A nanobody against the hydrogenase maturation factor HypA

Our target is HypA from a BD1-7 clade bacterium, a member of a protein family that helps deliver nickel to hydrogenases.

Here is the target sequence: MHEVSLAENLIECIEQQAQKNRFERVEKINVEVGELSCVDPGALEFALQALAEGTVIEGASLEIGIVPGQLQCRACRHTYHANTVYTPCPECHQTGSKKIGGDDAQLIAIYVANCENETPGENSAIR

Here is the starting binder, a nanobody of 113 residues: DVQLVESGGGLVQPGGSLRLSCAASESILSFRLVAWYRQGPGEQRELVAVIHRSGKTYYADSVKGRFTISRDNAKNMVYLLMSNLRPEDTAVYYCNRHAKDPWGQGTQVTVSS

The site on HypA has two parts. One is the start of the chain, with His2 in a loop and Val4, Ser5 and Glu8 in a helix. The other is a helical stretch from Phe46 to Leu51, followed by a loop carrying Glu53 and Thr55.

Every structure and binding outcome here is a computed prediction, and nothing has been measured. Numbering runs sequentially along each chain, with no antibody scheme. Swaps are always in the binder, and each candidate is compared with the parent, the best design so far.

We begin with p.Arg32Ser + p.Ser54Gly + p.Tyr59Arg, which in the model appears to impair binding severely. In the parent, Arg32 in CDR1 hydrogen-bonds to the backbone of the target's Leu51 and Glu53, and Ser54 in CDR2 also bonds to that glutamate. Serine lacks arginine's reach and glycine has no hydroxyl, so both links are probably lost, though the candidate cannot be placed reliably enough to check.

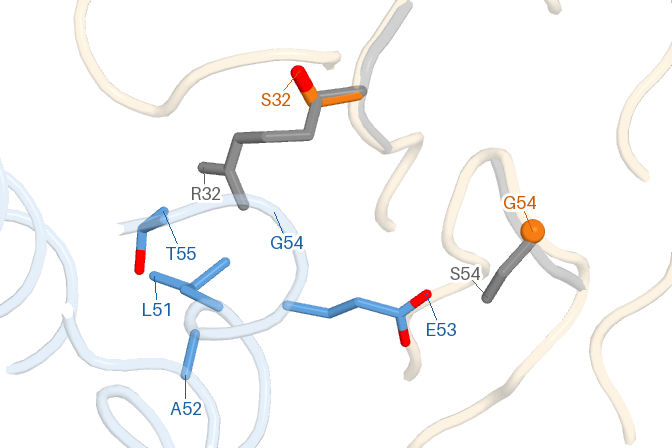
Swaps p.Arg32Ser + p.Ser54Gly are overlaid on the parent's pose near target Leu51 to Thr55, with old side chains in gray, new ones in orange and target residues in blue. Only one of the repeated predictions is pictured each time, with dashes for its possible hydrogen bonds; some don't hold up in repeat predictions, and the text doesn't count them.

Per the model, p.Leu29Ser + p.Ser30Asn + p.Lys100Tyr probably lowers affinity sharply. The two CDR1 positions have no consistent contact to lose, but Lys100 in CDR3 hydrogen-bonds to the target's Asn9 and forms a salt bridge with its Glu12. Tyrosine cannot supply that charge, although without a dependable pose the cause stays open.

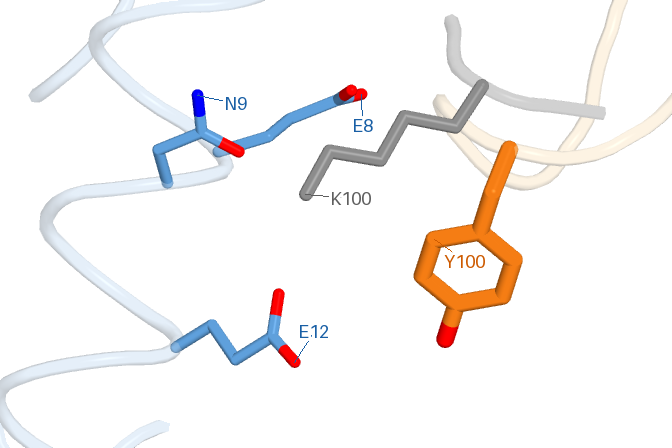
The swap p.Lys100Tyr is overlaid on the parent's pose beside target Glu8, Asn9 and Glu12.

When introduced into this binder, p.Arg32Tyr + p.Tyr59Phe + p.Lys100His is predicted to weaken binding greatly. The binder's Tyr59 only grazes the target's Phe46, so the likelier trouble is trading two long, positive, hydrogen-bonding side chains for rings. Again, no trustworthy complex emerges.

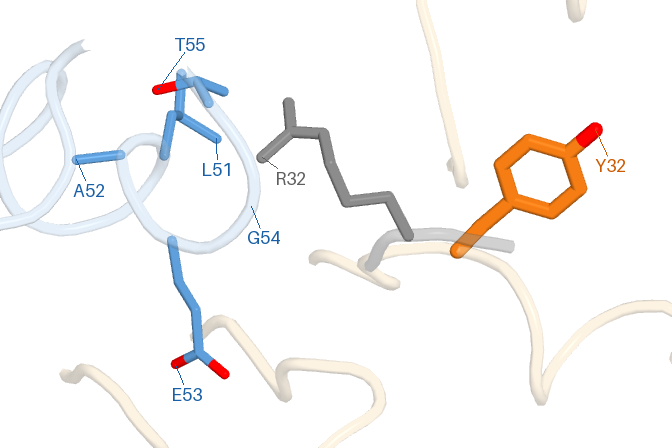
The swap p.Arg32Tyr is overlaid on the parent's pose by target Leu51 to Thr55.

For p.Leu33Tyr + p.His52Leu + p.Lys100Asn, the predicted effect is strongly unfavorable. The parent's Leu33 rests on target Leu51, while its His52, in CDR2, bonds to the backbone of target Ala50 and lies against Leu51 and Glu53. A leucine side chain cannot make that bond, and asparagine gives up the lysine's salt bridge. The pose is too uncertain to apportion blame.

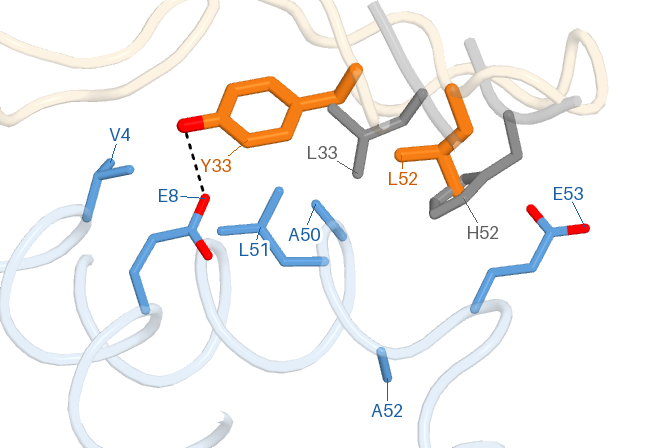
Swaps p.His52Leu + p.Leu33Tyr are shown with target Val4, Glu8 and Ala50 to Glu53.

What we model next is p.His98Lys + p.Ala99Tyr + p.Lys100Asp, all in CDR3, and it appears to enhance binding. The new Tyr99 keeps the alanine's backbone hydrogen bond to target Glu8 and adds a ring that lies across His2, Val4 and Ser5. Asp100 trades the lysine's partners for a hydrogen bond to target Ser5, while position 98 still only brushes Glu8.

There are apparent costs: the aspartate sits near the like charge of Glu8, and the binder's framework Arg45 and Trp103 stop resting on target Met1. The ring's added surface plausibly outweighs them, though no swap is tested alone. This candidate becomes the parent.

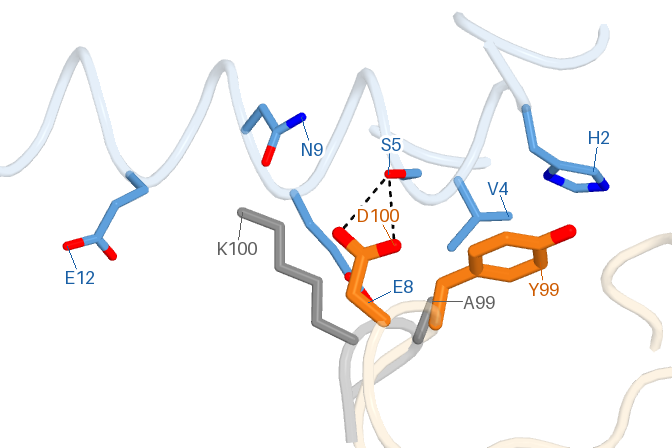
Swaps p.Ala99Tyr + p.Lys100Asp are shown with target His2, Val4, Ser5, Glu8, Asn9 and Glu12.

The model suggests that p.Ser54Gly + p.Tyr58Gly + p.Tyr99Asp cuts affinity drastically. It removes the serine that bonds to target Glu53, the CDR2 ring that covers target Gln49 and Ala50, and the newly gained CDR3 ring. Both parts of the site lose partners, which may be why no convincing pose is found.

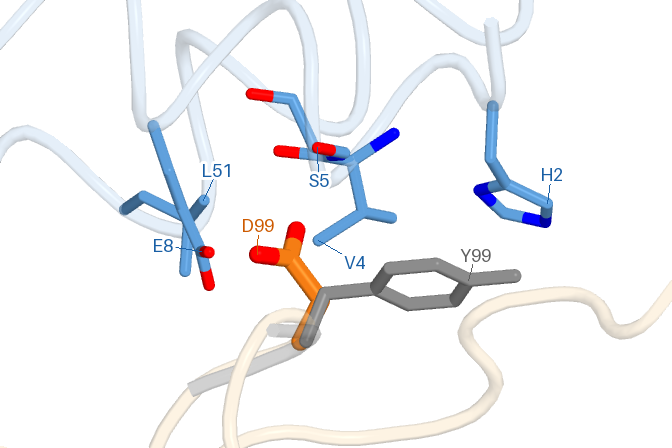
The swap p.Tyr99Asp is overlaid on the parent's pose among target His2, Val4, Ser5 and Glu8.

Introducing p.Leu33Phe + p.Ser54Val + p.Lys56Asp is expected to impair binding badly. The parent's Ser54 and Lys56 both meet the target's Glu53. Valine cannot donate the serine's hydrogen bond, and aspartate would set one acid beside another, while phenylalanine adds bulk by target Leu51. This is inference, since the binder's placement is unresolved.

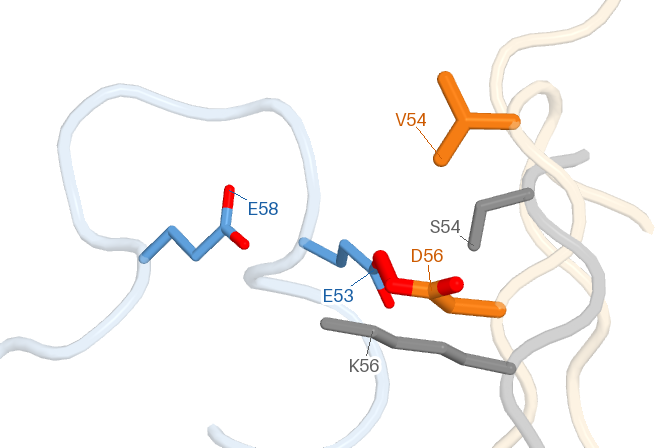
Swaps p.Lys56Asp + p.Ser54Val are shown with target Glu53 and Glu58.

With p.Arg32Lys + p.His52Lys + p.Tyr58Lys, the computed effect is very unfavorable. All three original residues engage the target between Gln49 and Thr55. Lysine keeps arginine's charge but lacks its broad hydrogen-bonding head, and it replaces neither ring's flat face. No reliable pose results, so positive charge alone seems insufficient here.

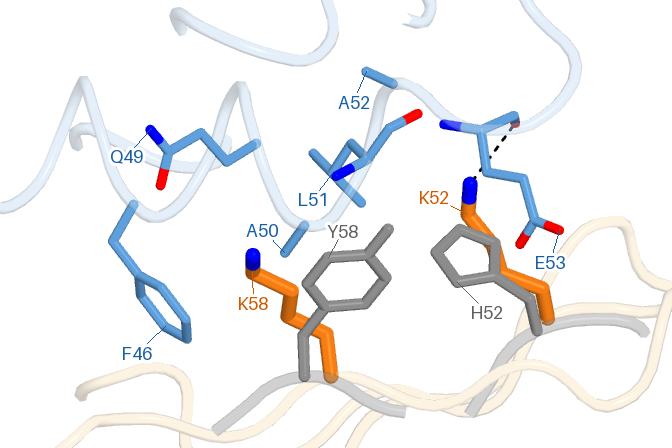
Swaps p.His52Lys + p.Tyr58Lys are shown with target Phe46 and Gln49 to Glu53.

Modeled next is p.His52Tyr + p.Tyr99Gln + p.Asp100Ile, which appears to impair binding. Tyr52 actually extends the hydrogen bonding along the target backbone from Ala50 to Glu53, and the binder's Tyr37 gains a bond to target Glu8. But Gln99, though it bonds to target Ser5, gives up the ring's contact with His2 and Val4, and Ile100 finds no lasting partner. Extra hydrogen bonds need not make a better design.

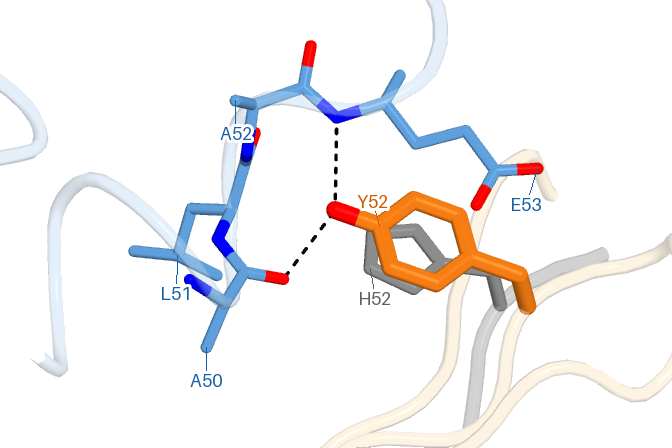
The swap p.His52Tyr is shown along target Ala50 to Glu53.

Per the model, p.Leu33Val + p.Tyr59Phe + p.Asp100Asn probably leaves affinity about the same. Asn100 keeps the hydrogen bond to target Ser5 without a negative charge near Glu8, while the shorter Val33 nearly loses touch with target Leu51. Position 59 remains peripheral. A small gain may cancel a small loss, and the parent stays.

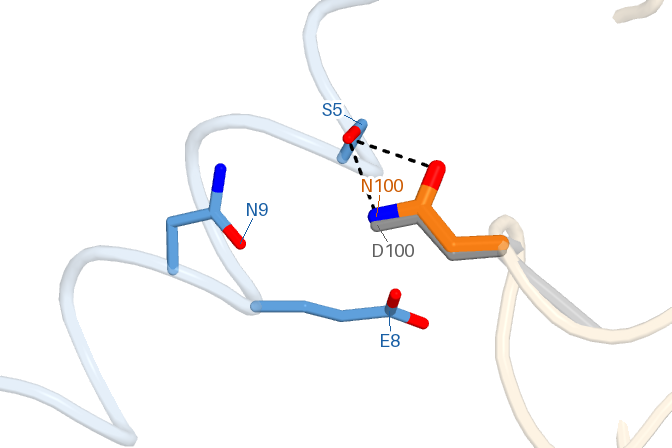
The swap p.Asp100Asn is shown with target Ser5, Glu8 and Asn9.

In this binder, p.Leu33Tyr + p.Tyr59Met + p.Asp101Ser is predicted to improve binding. Tyr33 keeps the contact with target Leu51 and adds a hydrogen bond to Glu8, spanning both parts of the site. The binder's Val50 now settles against Leu51 too. Met59 only skims target Phe46 and Ser101 has no regular contact, so the tyrosine is the likeliest contributor. It appeared earlier in a poor candidate, but with different companions and a different CDR3. All three swaps carry forward into the new parent.

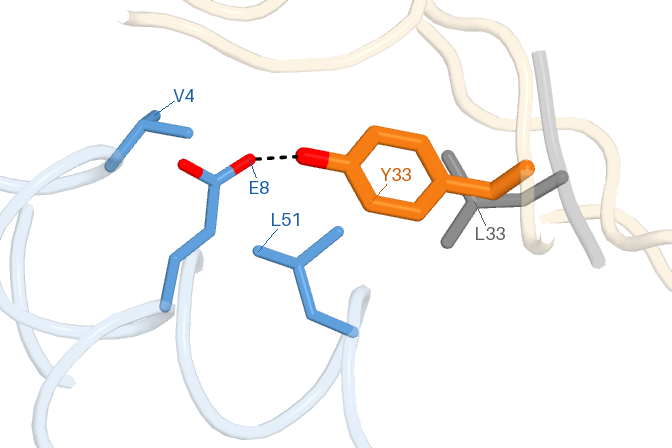
The swap p.Leu33Tyr is shown with target Val4, Glu8 and Leu51.

For p.Tyr33Gly + p.Val50Tyr + p.Asp100Leu, the predicted effect is heavily unfavorable, and the model cannot settle on a complex. Glycine removes the bridge between target Glu8 and Leu51, and leucine cannot bond to target Ser5. A tyrosine at binder position 50 may also crowd a spot that valine fits.

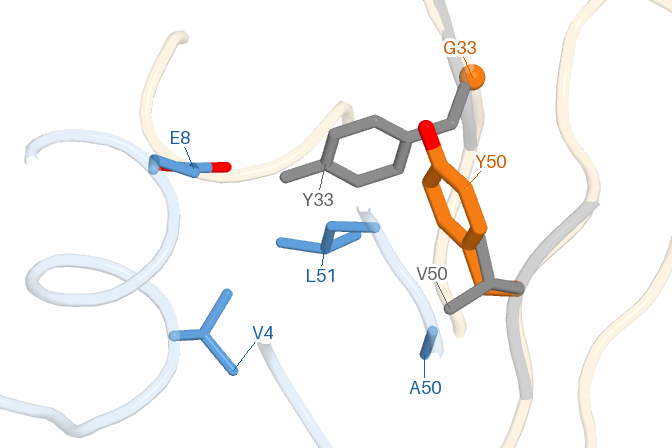
Swaps p.Val50Tyr + p.Tyr33Gly are overlaid on the parent's pose near target Val4, Glu8, Ala50 and Leu51.

Now we model p.Tyr33Phe + p.Lys56Arg + p.Asp100Trp, and it appears to weaken binding. Phe33 still leans on target Leu51 but has no hydroxyl for Glu8. Arg56 loses the lysine's salt bridge to target Glu53, and Trp100 lies against target Ser5 and Asn9 without the aspartate's hydrogen bond. The binder's Arg45 also drops a backbone bond to target His2. Added bulk apparently does not repay these polar losses.

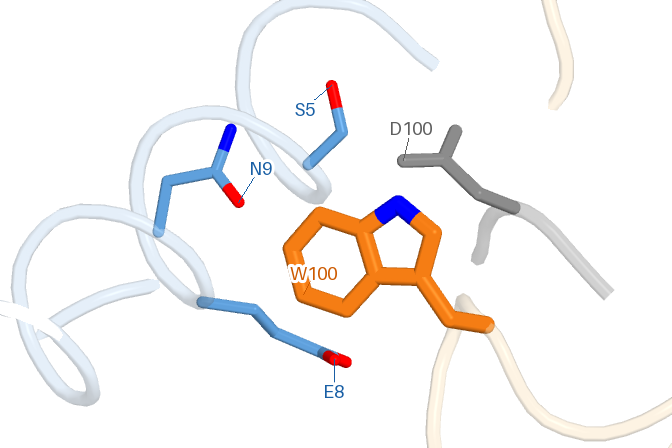
The swap p.Asp100Trp is shown with target Ser5, Glu8 and Asn9.

According to the model, p.Arg32Thr + p.Lys56Arg + p.Tyr99Ser probably lowers affinity steeply. Thr32 loses the bonds to the backbone of target Leu51 and Glu53, and Arg56 again makes no salt bridge. Ser99 bonds to target Ser5 and Glu8 and still touches Val4, but no longer covers His2. The binder's Arg45 and Asp100 lose their bonds to His2 and Ser5 as well, so both parts of the site suffer.

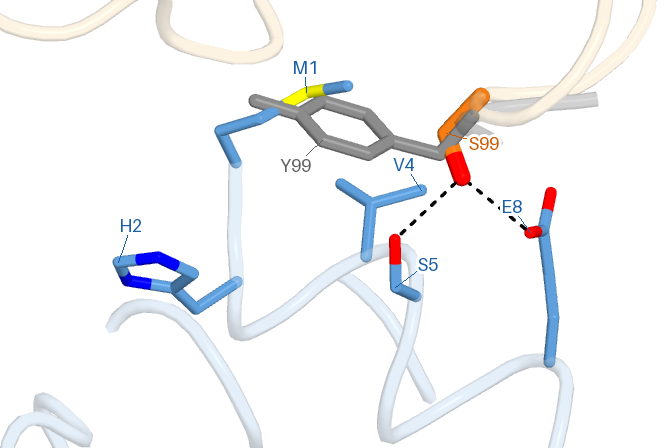
The swap p.Tyr99Ser is shown with target Met1, His2, Val4, Ser5 and Glu8.

Once introduced, p.Arg32Ala + p.Tyr33Leu + p.Tyr58Lys is expected to reduce binding greatly. Neither alanine nor leucine can make the CDR1 side-chain bonds to the target's backbone and Glu8, and the ring against target Ala50 is gone too. With no credible pose, we cannot separate these losses.

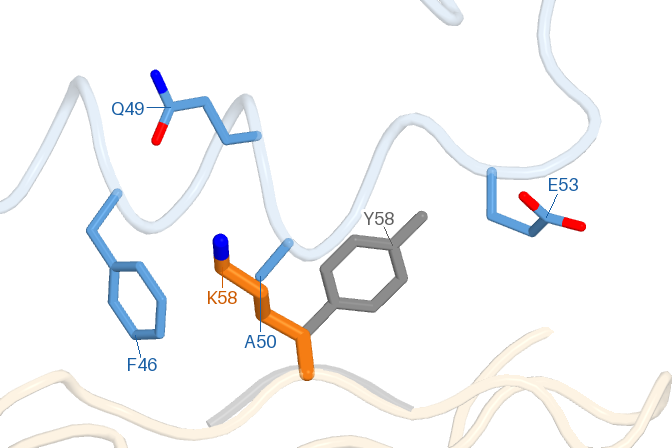
The swap p.Tyr58Lys is overlaid on the parent's pose near target Phe46, Gln49, Ala50 and Glu53.

For the CDR2 set p.His52Gln + p.Lys56Leu + p.Tyr58Arg, the computed effect is unfavorable. Gln52 preserves the bond to the backbone of target Ala50 but loses contact with Leu51. Leu56 touches target Glu53 with no charge to pair with it, while Arg58 lies along target Gln49 and Ala50. Partial mimicry may explain why the drop is not larger.

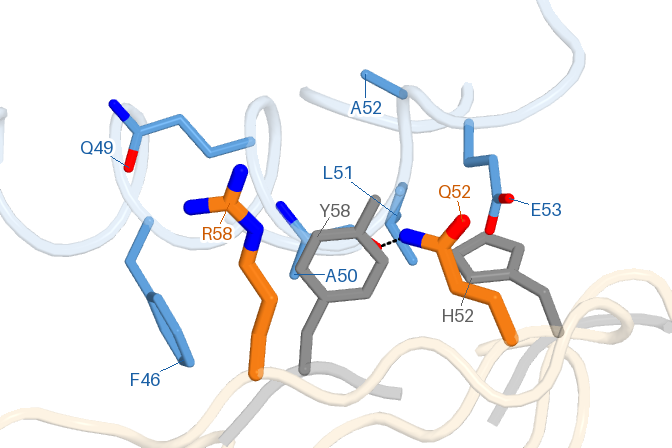
Swaps p.His52Gln + p.Tyr58Arg are shown with target Phe46 and Gln49 to Glu53.

The model then takes p.Arg32Ala + p.Lys56Gly + p.Asp100Ser, which appears to impair binding severely. The binder can still be placed, but these short residues make little or no contact. Gone are the bonds to the backbone of target Leu51 and Glu53, the salt bridge to Glu53 and the bond to Ser5. Reach seems to matter.

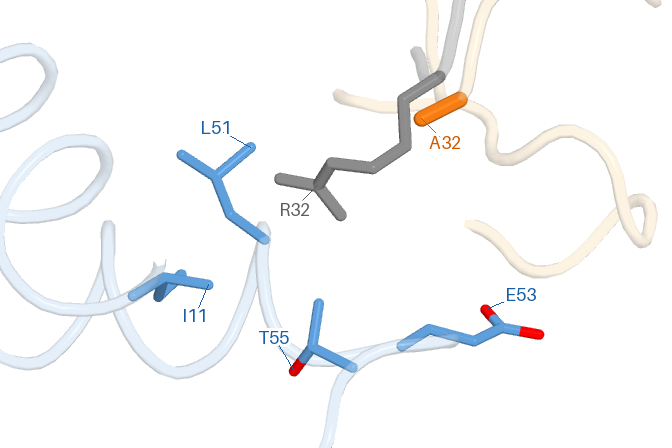
The swap p.Arg32Ala is shown with target Ile11, Leu51, Glu53 and Thr55.

Per the model, p.Val50Thr + p.Tyr58Gly + p.Tyr99Leu probably lowers affinity a great deal. Threonine brings a hydroxyl to a nonpolar contact with target Leu51, glycine uncovers target Ala50, and leucine offers less surface than tyrosine to target His2, Val4 and Ser5. These are plausible costs, though the pose is too doubtful to confirm them.

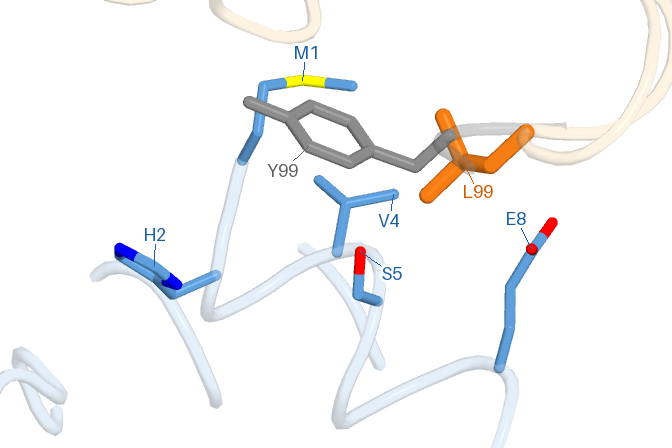
The swap p.Tyr99Leu is overlaid on the parent's pose with target Met1, His2, Val4, Ser5 and Glu8.

The best design overall therefore carries p.Leu33Tyr + p.Tyr59Met + p.His98Lys + p.Ala99Tyr + p.Lys100Asp + p.Asp101Ser. It is predicted to bind far better than the start, with moderate confidence in the modeled interface.

Here is its sequence: DVQLVESGGGLVQPGGSLRLSCAASESILSFRYVAWYRQGPGEQRELVAVIHRSGKTYMADSVKGRFTISRDNAKNMVYLLMSNLRPEDTAVYYCNRKYDSPWGQGTQVTVSS

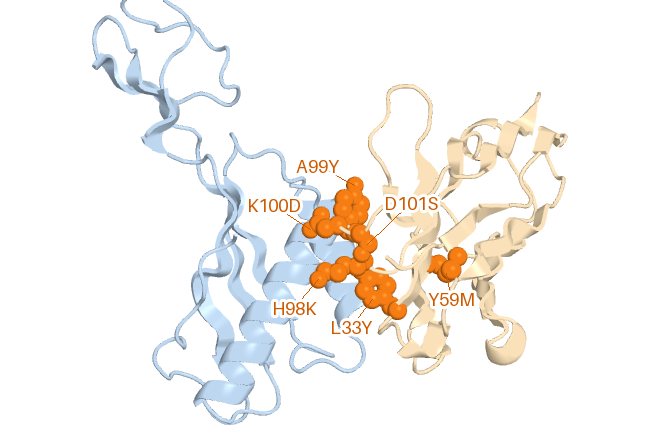
The final complex is shown with the target in pale blue, the binder in pale orange and the side chains that differ from the start as orange spheres.

So what does this target want? Swaps always come in threes, so every lesson about one position is an inference. At the start of the target chain, the predictions favor a broad ring, binder Tyr99, over His2, Val4 and Ser5. Next to it they favor a compact polar residue at binder position 100, aspartate or possibly asparagine, that bonds to Ser5. The binder's Tyr33 ties the site together, its ring against target Leu51 and its hydroxyl available to Glu8.

From target Ala50 to Glu53, the predictions favor keeping the binder's Arg32 and His52 for backbone hydrogen bonds, Ser54 and Lys56 for the glutamate, and Val50 and Tyr58 for nonpolar contact. Every candidate that replaces Arg32 fares far worse. The framework's Tyr37, Leu47 and Ala60 cover target Val4 and Phe46 but are never varied, and binder positions 59, 98 and 101 make little direct contact.

What the predictions disfavor is shortening the side chains that reach the target, giving up the rings at binder positions 58 and 99, putting an acid beside target Glu53, and trading a well-placed polar group for bulk alone.